Side-chain choices for a nanobody against a nuclear transport factor 2 family protein

This site asks a binder to cover nonpolar surface while accommodating the charged and polar groups around it. The target, a nuclear transport factor 2 family protein from Pseudomonadota, presents an alanine-rich helix, aromatic side chains on strands, and loops bearing both acidic and basic residues.

Target sequence: MNDFAPGSTGDVLHRFNQAFLDHTPEVLPALIADRCRIERIQATAEGEWIEGGAACRALWQAQAADRGGQFRLEGTTVLGDVGLVFWTYAHGPGLSQHSRGLNVMRVQNGQVVEGRGYAKKA

Starting nanobody: EVQLVESGGGLVQPGGSLTLSCAASGSISSNQLPAWYRQAPGKKRELVAGINDPGFATYADSVKGRFTISRDNAKNSVYLQMNSLRAEDTAVYYCAVEGPFPEGKRHWGQGTLVTVSS

Co-folded model of the target and the binder:
């Protein structure tokens, strides 16, 4: 289950996800394309996009480094160049608050080019 | 609510240096992301640099090696040292602080103008 071909969508997303699970943000820059974009989970119905590799790296590295919260994976489903990453996130005082959501991730040429975030309503 | 005030902008010759400062009205938590953005006339606002509390910094490719972001949590301040300035660095520079996931609330300063002209 954990053996993906090097550079495949599954391999890239496995390594991407591990950065958040392990709080190792330093591995993320190589996995994020210069033309990457993120649609934030906080967006209104109109959507809010973070454009460009530098901005995407800054945001995702900050999230991975934040030991005030802890991601867990419910699972990842790979469909061609797209991965559906189902997650939970414990946060807040004593990690007592829980959020749950989905990232739709696109991978091209061994790098993440797009992430779209969706969260369950509280 | 955190208020952010930028200072240090001005007119400078190509090849020159400037230091931008951003003073926050309250504490910048270790899990917040201070950053500098810039917006040139007719262009979208773009990230210049961001830094988290362990000192891990990220830079736009156009400024790597020339700009350095730093933070001083004791002074509630964020800095951008800009060296080897070029005409294309001319922009309004904005300080921003983004809160932690999942809320991700972003606060913006009013901006400070940097003009690089001979």
């Amino acid at each position: 289950m954990n053996d993906f071909a090097p550079g495949s969508t599954g391999d890239v997303l496995h390594r991407f996800n591990q950065a958040f699970l392990d709080h190792t943000p330093e591995v993320l820059p190589a996995l994020i394309a210069d033309r990457c974009r993120i649609e934030r989970i906080q967006a209104t119905a109109e959507g809010e996009w973070i454009e460009g590799g530098a901005a995407c790296r800054a945001l995702w590295q900050a999230q991975a480094a934040d030991r005030g919260g802890q991601f867990r994976l419910e699972g990842t489903t790979v469909l061609g160049d797209v991965g559906l990453v189902f997650w939970t996130y414990a946060h807040g005082p004593g990690l007592s608050q829980h959020s749950r959501g989905l990232n739709v991730m696109r991978v091209q040429n061994g790098q993440v080019v797009e992430g779209r975030g969706y969260a369950k309503k509280a | 609510e955190v208020q952010l005030v930028e200072s240090g902008g001005g007119l400078v010759q190509p090849g020159g240096s400037l230091t931008l400062s951003c003073a926050a009205s309250g504490s910048i938590s270790s899990n917040q992301l201070p950053a500098w953005y810039r917006q040139a006339p007719g262009k979208k606002r773009e990230l210049v640099a961001g830094i988290n509390d362990p000192g891990f910094a990220t830079y736009a490719d156009s400024v790597k090696g020339r700009f350095t972001i730093s933070r001083d949590n004791a002074k509630n301040s964020v800095y951008l040292q800009m060296n080897s300035l070029r005409a294309e660095d001319t922009a309004v520079y904005y300080c921003a602080v983004e809160g932690p996931f999942p809320e991700g609330k972003r606060h913006w300063g009013q901006g400070t103008l940097v003009t690089v002209s001979s």

All structures and binding outcomes here are computed predictions, not measurements. Numbering runs sequentially along each chain and follows no antibody scheme. Every substitution is made in the binder, on the best design so far, called the template.

What do the CDR3 substitutions P102L and R106D do to the starting design?

Result: The variant ranks far worse. In the template, Pro102 lies against target Tyr89 and His91 and hydrogen-bonds through its backbone to target Gln42, while Arg106 forms a salt bridge with target Glu48. Aspartate might repel that glutamate, but the variant cannot be placed reliably on the target, so this is an inference.

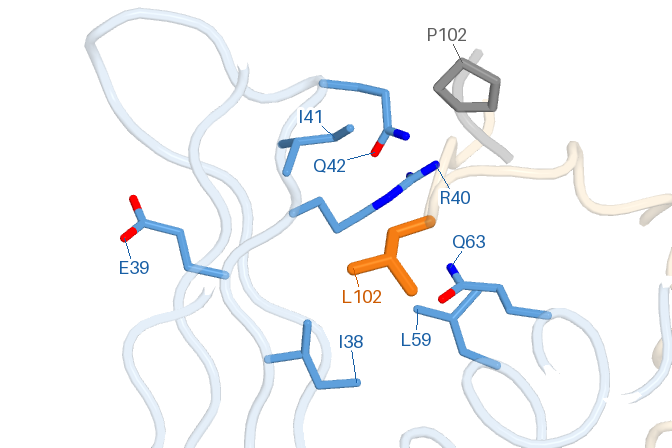
P102L laid onto the template's pose, with the old side chain gray, the new one orange, and target residues including Arg40, Ile41 and Gln42 blue. These views use one predicted model apiece and draw its polar contacts as dashes; the text goes by what most predictions agree on, which may be fewer bonds.

How does the binder fare with E98I and F101S, also in CDR3?

Result: It is a much poorer predicted binder. The template's Glu98 pairs with target Arg40, and its Phe101 nestles among target Ile41, Gln63, Phe71, Trp87 and Tyr89. The substitutions remove a charge and an aromatic ring together, and no dependable structure shows which matters.

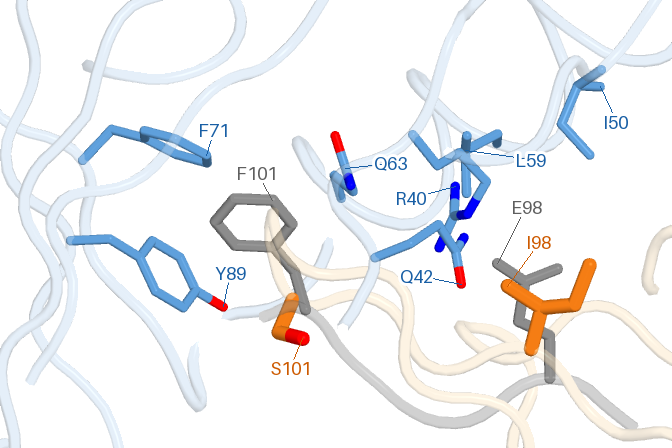
F101S and E98I, with target Arg40, Leu59, Phe71 and Tyr89.

What happens with L33I in CDR1 and T58D in CDR2?

Result: The variant ranks worse. In the template, both positions rest on Ala58 of the target helix, and binder Thr58 also meets target Ala54. A carboxylate may suit these methyl groups poorly, though the variant's placement is uncertain and the isoleucine could contribute.

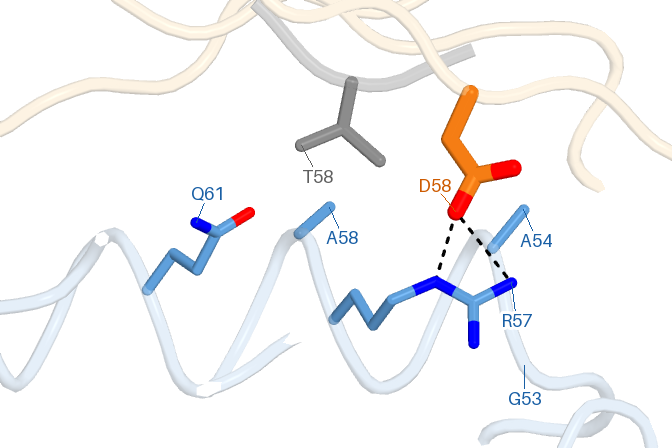
T58D beside target Ala54, Arg57 and Ala58.

What if E98I is paired with F101A?

Result: The predicted loss is large. Isoleucine cannot keep the salt bridge to target Arg40, and alanine has much less reach than phenylalanine toward the target's aromatic rings. Perhaps nothing in this template compensates, but no trustworthy pose is available to check.

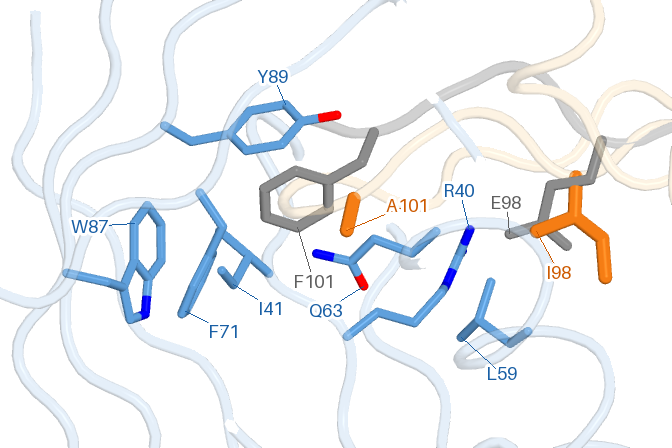
F101A and E98I, with target Arg40, Phe71, Trp87 and Tyr89.

How does F101A behave alongside F56V in CDR2?

Result: This variant is predicted to bind far worse. The binder gives up the ring that leans on target Gln61 as well as the ring at position 101, and no clear binding arrangement emerges. Reduced packing in this template is a plausible cause, without singling out either substitution.

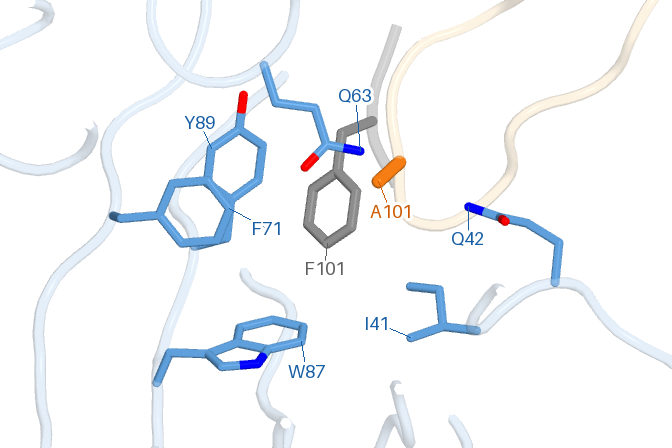
F101A laid onto the template's pose near target Ile41, Phe71, Trp87 and Tyr89.

What follows from P102T with R106K?

Result: The pair is predicted to be highly damaging. Lysine keeps the positive charge that faces target Glu48, so suspicion falls partly on losing proline, which may shape the loop beside target Tyr89 and His91. Lysine also hydrogen-bonds differently from arginine, and the modelled complex is too uncertain to separate these effects.

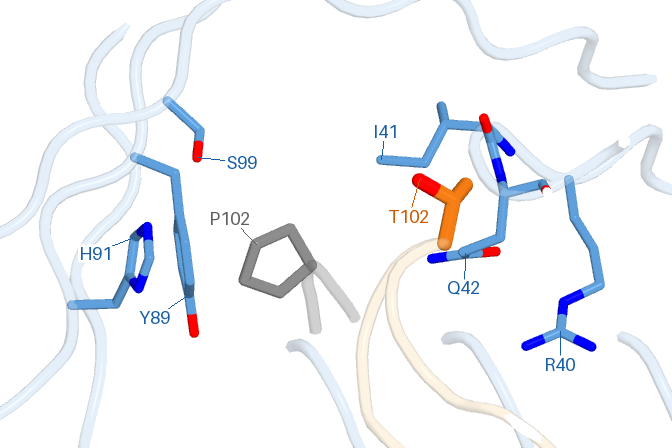
P102T laid onto the template's pose near target Gln42, Tyr89 and His91.

What is the effect of N31S in CDR1 and N52L in CDR2?

Result: The variant is a poorer predicted binder. The template's Asn31 sits against target Asp66, while its Asn52 only grazes target Gln61. The shorter serine may fall short of the aspartate, but the new contacts cannot be established.

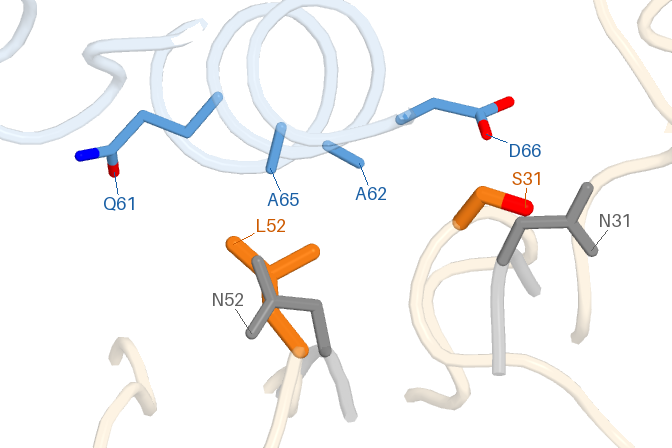
N52L and N31S, with target Gln61, Ala62, Ala65 and Asp66.

How does N31S fare with F56T?

Result: It ranks far worse. Both side chains shrink where the template touches the target, at Asp66 and Gln61 respectively. Both variants containing N31S lose ground, but each has another substitution and neither has a reliable pose, so the cause stays open.

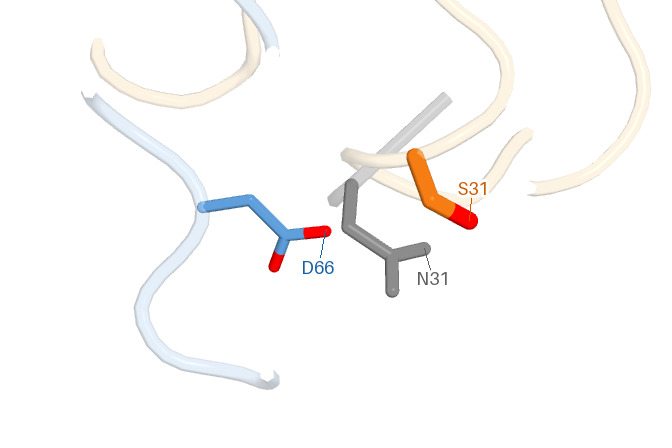
N31S laid onto the template's pose beside target Asp66.

What comes of combining L33F, F101M and R106Y?

Result: A large predicted loss follows. The variant adds bulk beside target Ala58, offers the aromatic cluster a flexible chain in place of a ring, and removes the charge paired with target Glu48. Any of these could matter, and the prediction settles on no convincing complex.

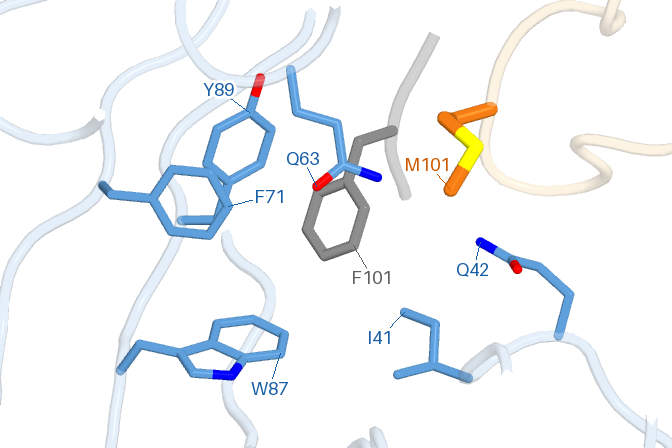
F101M laid onto the template's pose near target Phe71, Trp87 and Tyr89.

What happens when N31R accompanies E98I?

Result: The variant is a better predicted binder and becomes the template. Binder Arg31 keeps the contact with target Asp66, adds a salt bridge to it and reaches target Gly68. Binder Ile98 trades the salt bridge with target Arg40 for nonpolar contact with target Leu59. Glu98 is therefore dispensable here. The new charge pair plausibly helps, although neither substitution is tested alone.

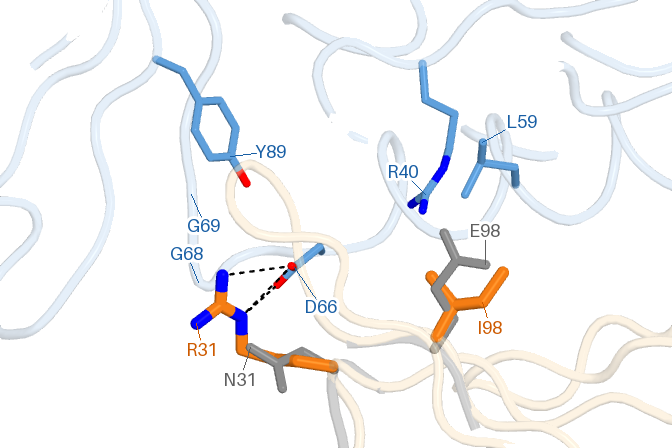
N31R and E98I, with target Arg40, Leu59, Asp66 and Gly68.

How does this template respond to Q32N, F56L and P100L?

Result: The set is predicted to be advantageous, and all three are carried forward. Where binder Pro100 only brushes target Asp66, Leu100 lies against target Ala62, Gln63 and Asp66. Binder position 32 makes no lasting contact either way, and position 56 goes from resting on target Pro25 and Glu26 in the current template to skimming Gln61.

Hydrogen bonds appear from binder Arg31 to target Tyr89, and from the backbones of binder Gly99 and Phe101 to target Arg40 and Gln63, respectively. Meanwhile Ile98 leaves target Leu59, and Phe101 loses its packing with target Gln63 and Phe71. Replacing proline may let CDR3 settle differently.

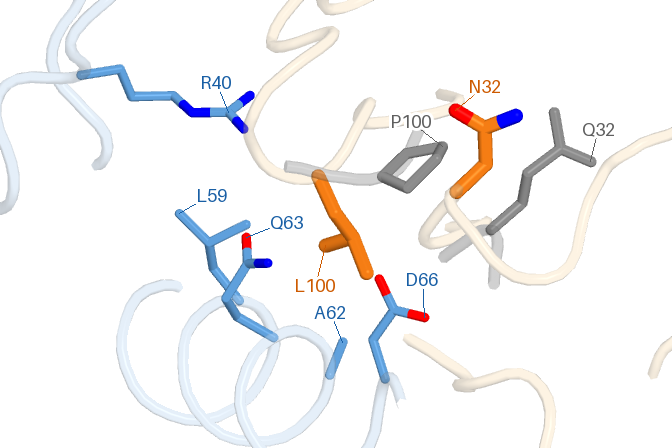
P100L and Q32N, with target Ala62, Gln63 and Asp66.

What do P54Q in CDR2 and P102M and G104A in CDR3 bring?

Result: The variant is predicted to bind worse. Binder position 102 exchanges target His91 for Ile41, Tyr89 and Ser99, while neighboring Phe101 loses its packing on target Ile41 and its backbone bond to Tyr89, suggesting competition for space. Binder Ala104 lacks glycine's backbone hydrogen bond to target Arg40, and position 54 loses a faint contact with target Ala65.

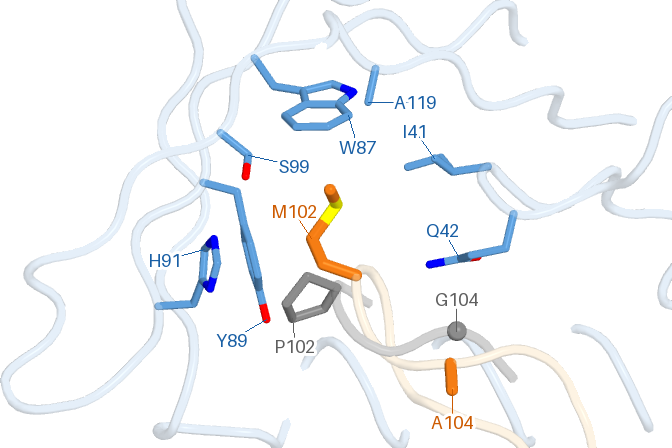
P102M and G104A, with target Ile41, Tyr89, His91 and Ser99.

What about Y59R in CDR2 together with G104H?

Result: The variant ranks far worse. Binder position 59 hardly meets target Ala54 before or after, but the backbone bond at position 104 moves from target Arg40 to Gln42. Nearby contacts reshuffle, with binder Leu100 leaving target Asp66 and Phe101 leaving target Ile41. A side chain in place of glycine may distort the loop.

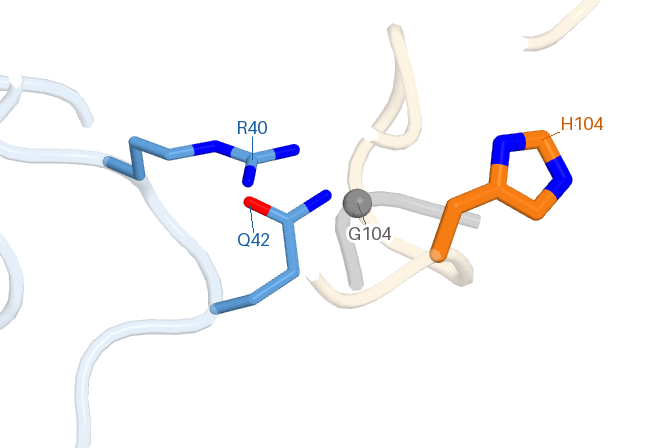
G104H beside target Arg40 and Gln42.

How do L100K, G104Q and R106K compare with the template?

Result: They make a much poorer predicted binder. Binder Lys100 loses leucine's packing along the helix, and Arg31 loses its salt bridge to target Asp66 and its contacts with Gly68 and Tyr89. Binder Lys106 still pairs with target Glu48 but sits near the positive Arg40. Binder Gln104 keeps the backbone bond to that arginine and adds a hydrogen bond to target Gln63, apparently too little to compensate.

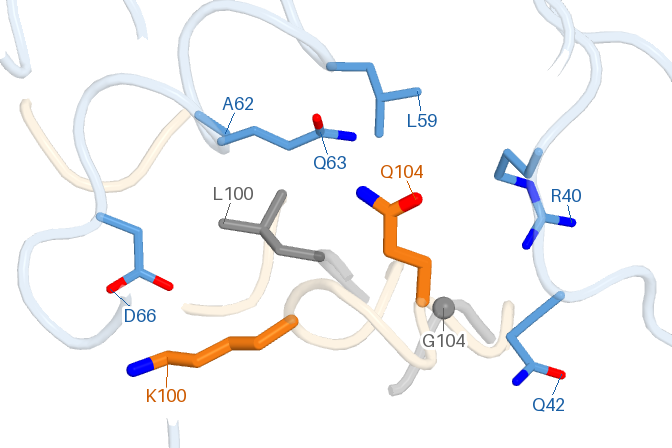
L100K and G104Q, with target Arg40, Ala62, Gln63 and Asp66.

What is the outcome of P102A with G104S?

Result: The predicted loss is large. Binder position 102 shifts from target His91 to Ile41, and Ser104 lacks the backbone bond to target Arg40. Binder Phe101 loses its backbone bonds to target Gln63 and Tyr89, although Leu100 gains one to Gln63. Proline and glycine have unusual backbone preferences, so even small replacements may reshape this turn.

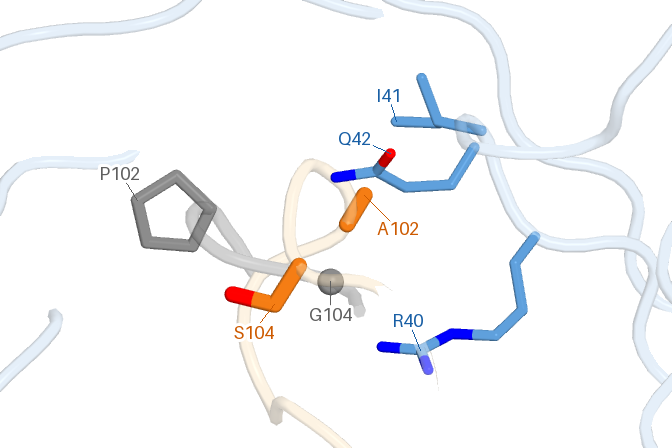
P102A and G104S, with the old binder laid onto the new pose near target Arg40, Ile41 and Gln42.

What do F101A and E103D do to the template?

Result: The variant ranks better, and both substitutions are kept. Binder Ala101 gives up the ring's contacts with target Ile41, Trp87 and Ser99, but still touches Tyr89, and its backbone now bonds to target Arg40. Binder Pro102 moves from target His91 onto Phe71, Trp87 and Tyr89. Binder Asp103 fits against target Ile41 and Gln42, where glutamate only grazes Gln42, and Arg31 and Leu100 gain hydrogen bonds to target Gly68 and Gln63, respectively.

F101A also appears in variants that rank far worse than the start. The difference may be that this remodelled loop lets proline cover the aromatic cluster, though the share due to E103D is unknown.

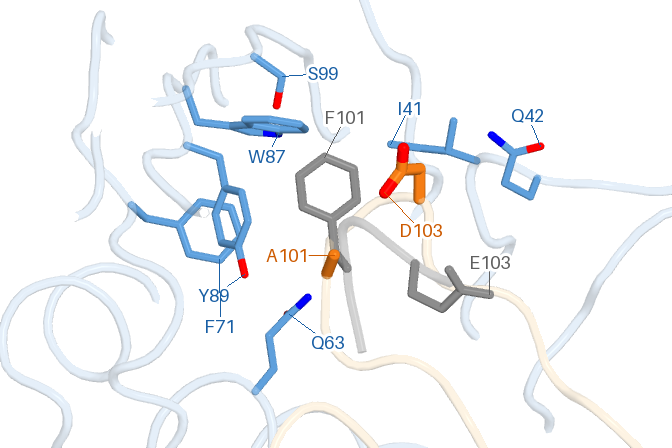
F101A and E103D, with target Ile41, Gln42, Phe71, Trp87 and Tyr89.

This last variant is the best overall. It carries N31R, Q32N, F56L, E98I, P100L, F101A and E103D, ranks far better than the start, and has a confidently predicted interface.

Final nanobody: EVQLVESGGGLVQPGGSLTLSCAASGSISSRNLPAWYRQAPGKKRELVAGINDPGLATYADSVKGRFTISRDNAKNSVYLQMNSLRAEDTAVYYCAVIGLAPDGKRHWGQGTLVTVSS

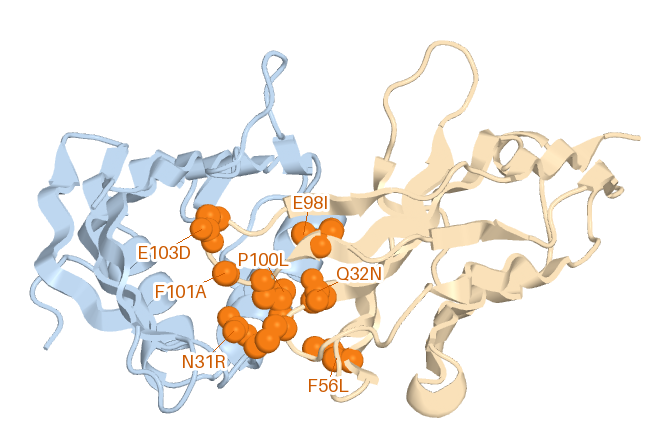
The whole final complex, with the target pale blue, the binder pale orange, and side chains that differ from the start as orange spheres.

For this target, the predictions favor nonpolar packing flanked by complementary charges. Binder Leu33, Leu47, Thr58 and Leu100 cover the alanine-rich helix with uncharged side chains, and Pro102 covers the aromatic cluster. Positive side chains at binder positions 31, 44 and 106 meet target Asp66, Glu51 and Glu48, respectively.

They also favor a CDR3 whose backbone can hydrogen-bond to target Arg40 and Gln63. In that setting, position 101 can be as small as alanine, with Asp103 lying against target Ile41 and Gln42. Changes to avoid are replacing binder Pro102, Gly104 or Arg106 and putting a charge at position 58 or 100. These occur only in variants with predicted losses, though always alongside other substitutions.